Scientist: What is the target, and where does the binder sit?

Colleague: It is a blue (type 1) copper domain-containing protein from Candidatus Nitrosocosmicus sp. SS, possibly just one domain of it. The binder, a nanobody, is modelled against a site made mostly of loops. All structures and binding effects here are computed, with nothing measured experimentally.

Scientist: The target sequence is: MIVGPIQNANSQSADTIANHAVVDNRGITNKVSNNSSVIEGVTVRIVPGATLLTDTAYNPNPIKIMRGQTVLWLNEDSGFHTVTSGGVNDPNSGILFDSGLTGPTMLSSKGKTFSYQFNVPGEFPYYCILHPGMVGTVTVT

The starting nanobody is: QVQLQESGGGLVQAGGSLRLSCAVSGIISDVKIYYWYRQAPGKQRELVAIILLNGRTDYADSAKGRFTISRDNTKNTVYLQMDNLKPEDTAVYYCNAYAEGGQYWGQGTQVTVSS

Here is the predicted structure of the unmutated complex.
Amino acid sequence: MIVGPIQNANSQSADTIANHAVVDNRGITNKVSNNSSVIEGVTVRIVPGATLLTDTAYNPNPIKIMRGQTVLWLNEDSGFHTVTSGGVNDPNSGILFDSGLTGPTMLSSKGKTFSYQFNVPGEFPYYCILHPGMVGTVTVT
Amino acid sequence: QVQLQESGGGLVQAGGSLRLSCAVSGIISDVKIYYWYRQAPGKQRELVAIILLNGRTDYADSAKGRFTISRDNTKNTVYLQMDNLKPEDTAVYYCNAYAEGGQYWGQGTQVTVSS
Repeated sequence: MIVGPIQNANSQSADTIANHAVVDNRGITNKVSNNSSVIEGVTVRIVPGATLLTDTAYNPNPIKIMRGQTVLWLNEDSGFHTVTSGGVNDPNSGILFDSGLTGPTMLSSKGKTFSYQFNVPGEFPYYCILHPGMVGTVTVT
Repeated sequence: QVQLQESGGGLVQAGGSLRLSCAVSGIISDVKIYYWYRQAPGKQRELVAIILLNGRTDYADSAKGRFTISRDNTKNTVYLQMDNLKPEDTAVYYCNAYAEGGQYWGQGTQVTVSS
């Protein structure tokens, strides 16, 4: 099971088991057939009213996954949000993943999605750059 | 506690430029991010630009290439330089800051771009 950093949610995974997978604009593929390893995706929701919340704005939080799995964030709130790696004071904020303020992966309204495959074990904090009190963590084993 | 006061709005012809200022006071050391938002009549408030303490900036599509956010730490002031203005840039512009205790808003400054 293999996870790695990918900045573009529309990119396809590099092949096989030891790589990063990305979810394209068709959304999370829970299973990929044939000779590729299938790593089921998991969903984290940005809940309605998220701007008033902190560690419950992203649900579930933390999310525990195995390396190689892809997390899909679904914006269920009417407001604009991000999934930005790191924390508000982190000089490397957004370097690992960032849903961004532009482009097809921005979480600008209800129903928008952003995905990232995690190929490296660890703890990956993230936040909303527009509402930095909204925080979450992906735990990868 | 952070207080924000915008200035520099006004009437300008299309193609022109304005520089908005946001004077910041209060417990400024707690501020982590500054934002400019705008709200046109009958529309939802929308993000224009952000600047983080580490100097990172980012822009909404409508502002990219025409607007520049900057910060002068010695004057505790955040700026929005707006170039090549268009009538659709007409809005009330708001400064906003994220700090300890949440987000703080200024009162807004009107920008009107005539055709």

Numbering runs sequentially along each chain, without an antibody scheme. In the binder's CDR2, R56 forms a salt bridge with target D98 and hydrogen-bonds to the backbone of target S93. What does R to K at position 56 do?

Colleague: The candidate ranks worse, so the start remains the current lead. Lysine keeps the S93 bond but loses the salt bridge, suggesting that arginine's reach and forked tip matter beyond its charge.

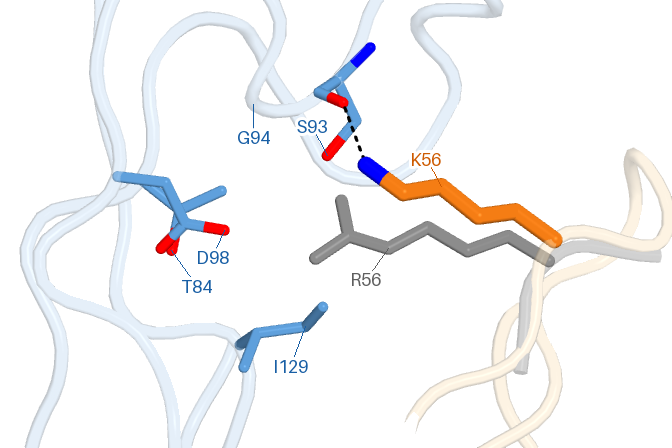
R to K at binder position 56, with the old side chain gray, the new one orange and target residues, including S93 and D98, blue. In every panel, a dashed line is a polar contact in that particular model; only those that persist from model to model count as bonds in the text.

Scientist: I33 in CDR1 rests against target V88 and P132. What about I to K at position 33?

Colleague: Computed binding goes down sharply, and no reliable pose emerges. A charge is probably unwelcome between those nonpolar side chains.

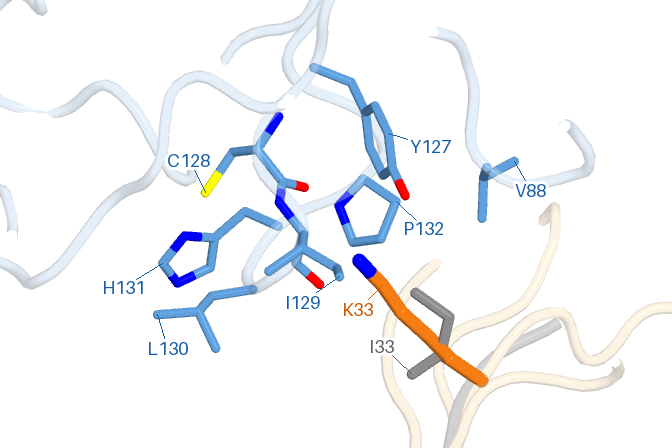
I to K at position 33, laid onto the earlier design's pose, near target V88 and P132.

Scientist: Its neighbour K32 also touches target V88. And K to Q at position 32?

Colleague: That ranks far better and becomes the current lead. Glutamine keeps the V88 contact and hydrogen-bonds to target N89, while binder N54 gains a hydrogen bond to the backbone of target P91. A neutral amide, able to both donate and accept hydrogen bonds, seems to suit this loop.

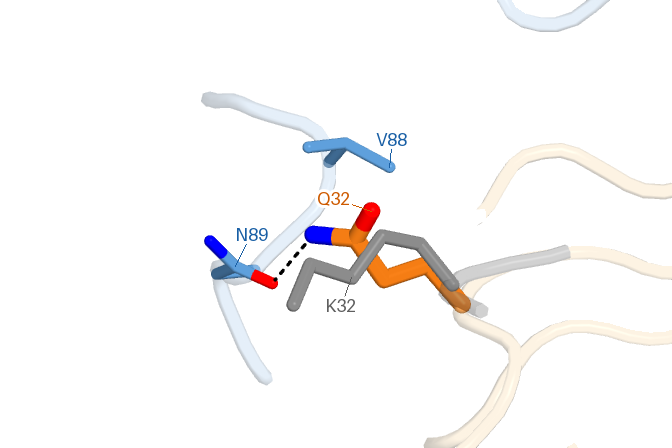
K to Q at position 32, beside target V88 and N89.

Scientist: With N54 now bonded to that backbone, how does N to P at position 54 fare?

Colleague: The modelled interface deteriorates. Proline makes no lasting target contact, and a hydrogen bond between binder K64 and target T102 disappears too. Proline cannot donate a hydrogen bond and may also distort CDR2.

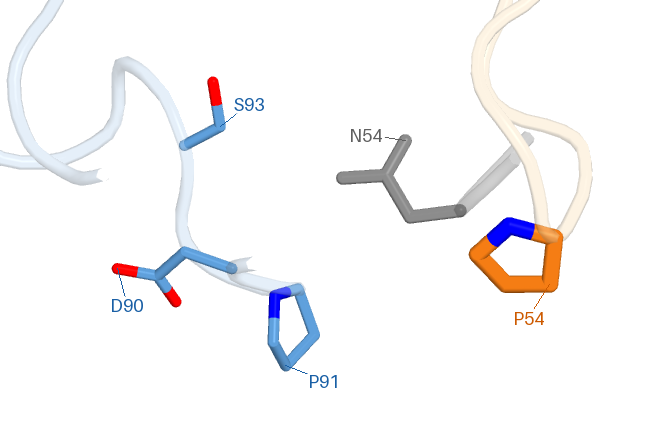
N to P at position 54, near target D90, P91 and S93.

Scientist: Binder Y35 hydrogen-bonds to the backbone of target I129 and leans on L130. What follows from Y to R at position 35?

Colleague: It is predicted to diminish binding greatly, leaving the nanobody's placement uncertain. Flexible, charged arginine probably cannot replace a ring that covers leucine while positioning a hydroxyl.

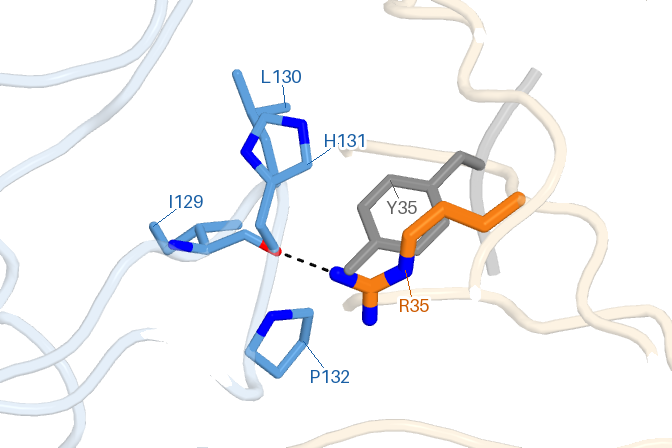
Y to R at position 35, near target I129 and L130.

Scientist: In the current lead, R56 still pairs with target D98. What does R to K at position 56 do alongside binder Q32?

Colleague: Here it ranks far worse. Lysine only grazes target S93, and both the salt bridge and binder K64's bond to target T102 are gone. Again, positive charge alone appears insufficient.

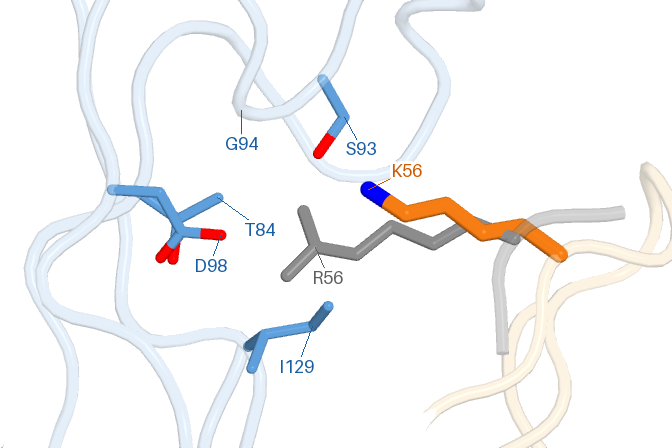
R to K at position 56, with target S93, G94 and D98.

Scientist: L52 in CDR2 lies against target I129. How about L to Y at position 52?

Colleague: Computed binding drops steeply. Tyrosine merely brushes target N89 and I129. Binder Q32 loses its bond to N89, and binder I50 comes away from target L101 and I129, so the larger ring may push its neighbours out of place.

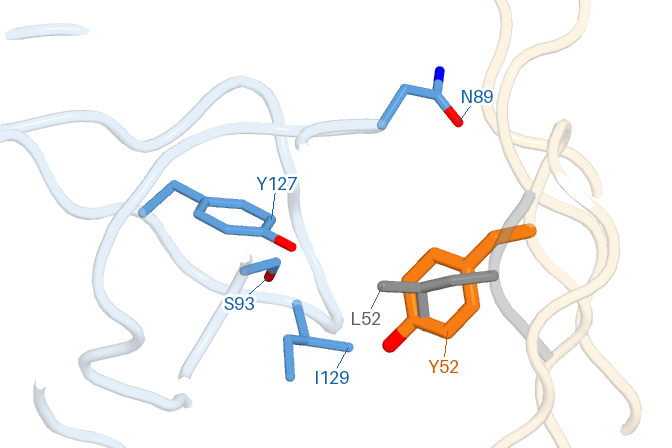
L to Y at position 52, near target N89 and I129.

Scientist: Back at the binder's salt bridge to target D98, what about R to Q at position 56?

Colleague: The candidate ranks far worse and has no dependable pose. Glutamine is shorter and uncharged, so losing the pairing with aspartate is the likely cause.

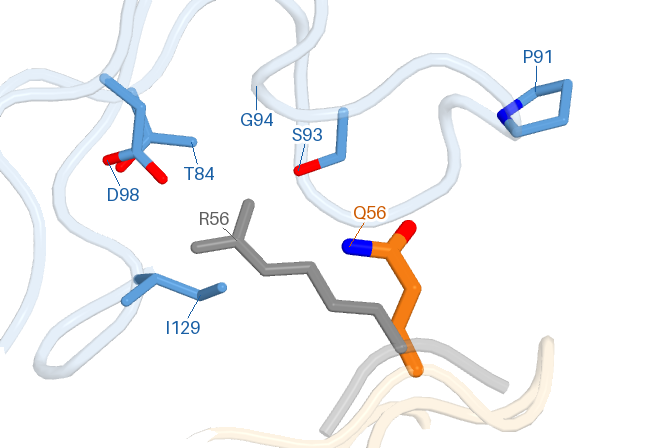
R to Q at position 56, near target S93 and D98.

Scientist: And L to V at position 52, where leucine meets target I129?

Colleague: Computed binding goes down. Valine makes only glancing contact with target V88 and I129, and binder N54 loses its bond to target P91. With tyrosine also disfavored, leucine's size and shape seem to fit this space.

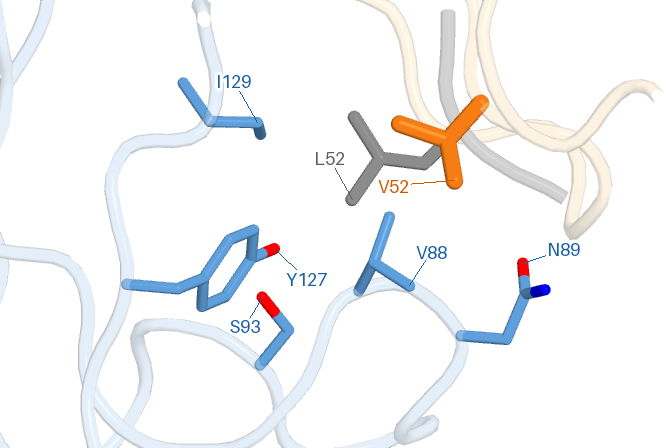
L to V at position 52, near target V88 and I129.

Scientist: In the current lead, I33 sits against target V88. What happens with I to A at position 33?

Colleague: The modelled interface deteriorates badly. Alanine hardly reaches V88, and binder Q32 and N54 lose their bonds to target N89 and P91. Isoleucine's nonpolar bulk probably helps hold those partners together.

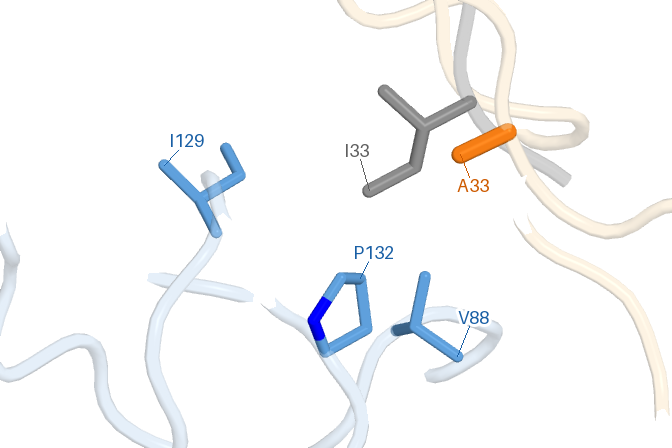
I to A at position 33, with target V88, I129 and P132.

Scientist: Y98 in CDR3 covers target V88 and P132. What about Y to V at position 98?

Colleague: It ranks far worse, with no trustworthy placement on the target. Valine is nonpolar but probably too short to span that patch.

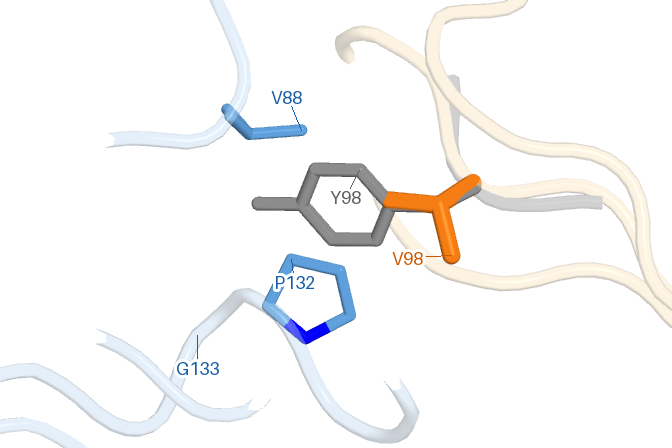
Y to V at position 98, laid onto the earlier design's pose, near target V88 and P132.

Scientist: And Y to G at position 98, replacing the same ring over V88 and P132?

Colleague: That is also predicted to diminish binding severely, and the pose is unresolved. Glycine removes the side chain and may loosen CDR3. Both edits suggest a need for a broad packing surface.

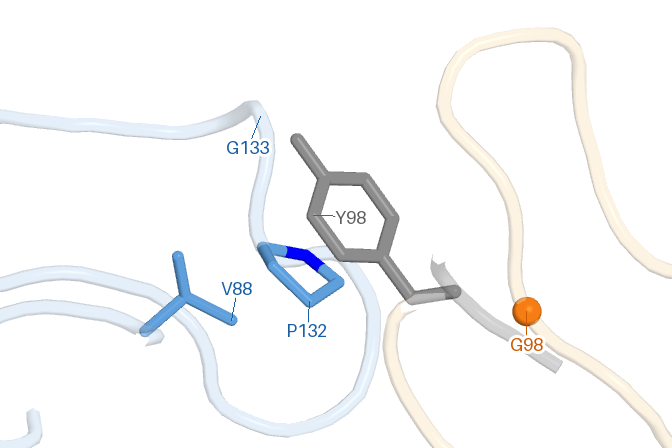
Y to G at position 98, near target V88, P132 and G133.

Scientist: Binder N54 bonds to the backbone of target P91, while E100 in CDR3 has no persistent contact. What about N to Y at position 54 together with E to D at position 100?

Colleague: Computed binding goes up, and both edits join Q32 in the current lead. Y54 lies against target D90 and P91, binder D100 still has no regular partner, and binder K64's bond to target T102 is lost. Aromatic rings often pack well on proline, which could explain the gain, but neither edit appears alone, so neither can take the credit.

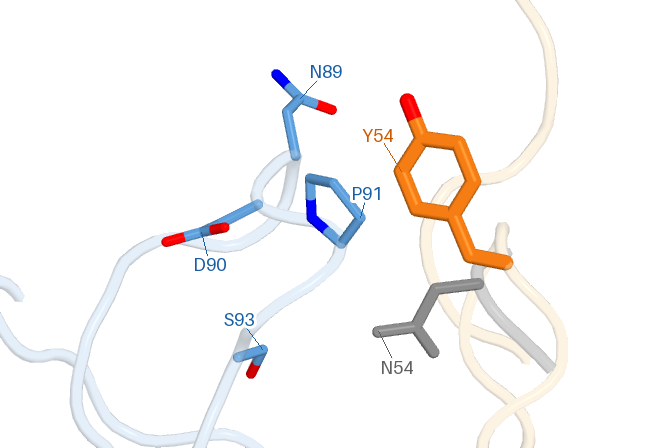
N to Y at position 54, near target D90 and P91.

Scientist: D58 in CDR2 touches target L101. How does D to Y at position 58 fare?

Colleague: The modelled interface improves, making this the current lead. Tyrosine hydrogen-bonds to target D98 and nestles against D98, L101 and I129. Binder R56 gains packing and a backbone bond with target G94, and binder I33 shifts from target V88 to P132. Binder L47 and L52 lose contact with target L130 and I129, respectively. The ring probably covers the nonpolar patch better, while removing a negative charge near D98.

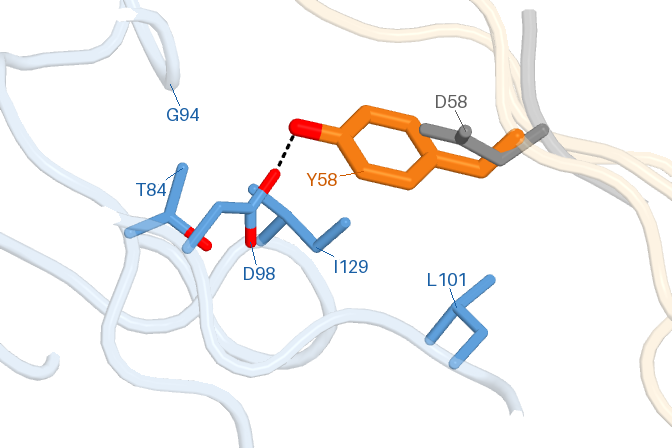
D to Y at position 58, with target D98, L101 and I129.

Scientist: Binder L53 only skims target V88 and N89. What does L to F at position 53 do?

Colleague: It ranks worse, so leucine stays. Phenylalanine finds no consistent contact, although binder R56 gains a bond to the backbone of target S93. These contacts do not clearly explain the decline.

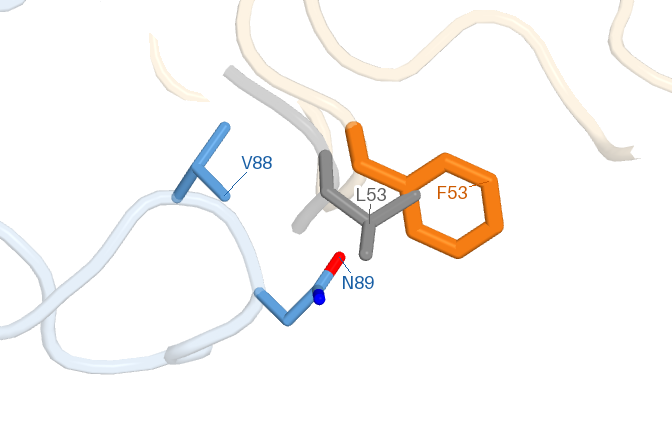
L to F at position 53, near target V88 and N89.

Scientist: Which design ranks best overall?

Colleague: The one carrying K to Q at position 32, N to Y at 54, D to Y at 58 and E to D at 100. It ranks far better than the start, and its interface is predicted with confidence.

Its sequence is: QVQLQESGGGLVQAGGSLRLSCAVSGIISDVQIYYWYRQAPGKQRELVAIILLYGRTYYADSAKGRFTISRDNTKNTVYLQMDNLKPEDTAVYYCNAYADGGQYWGQGTQVTVSS

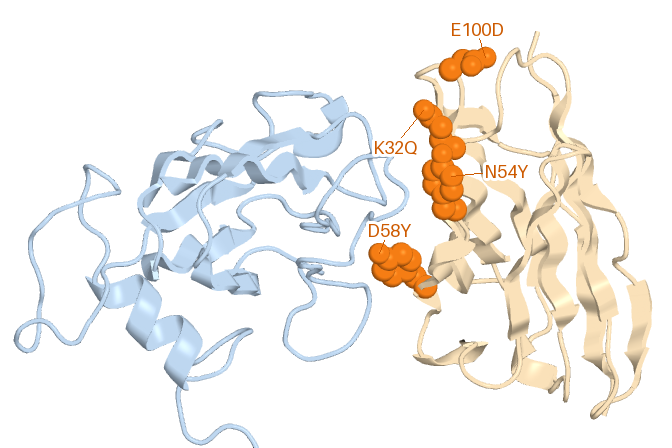
The whole final complex, with the target pale blue, the binder pale orange and side chains that differ from the start as orange spheres.

Scientist: So what does this target want from a binder?

Colleague: The predictions favor nonpolar and aromatic cover for its loops. Binder I33 and Y98 together cover target V88 and P132, while binder L47, I50 and Y58 cover target L101 and I129. Binder Y35 meets target L130 and bonds to the I129 backbone, and binder Y54 rests on target D90 and P91.

They also favor specific polar partners: glutamine at 32 for target N89, and arginine at 56 with tyrosine at 58 for target D98. Framework D61 and K64 meet target T102.

They disfavor positive charge at binder positions 33 and 35, smaller side chains at 33 and 98, lysine or glutamine at 56, proline at 54 and phenylalanine at 53. At 52, leucine is preferred to both the smaller valine and the larger tyrosine.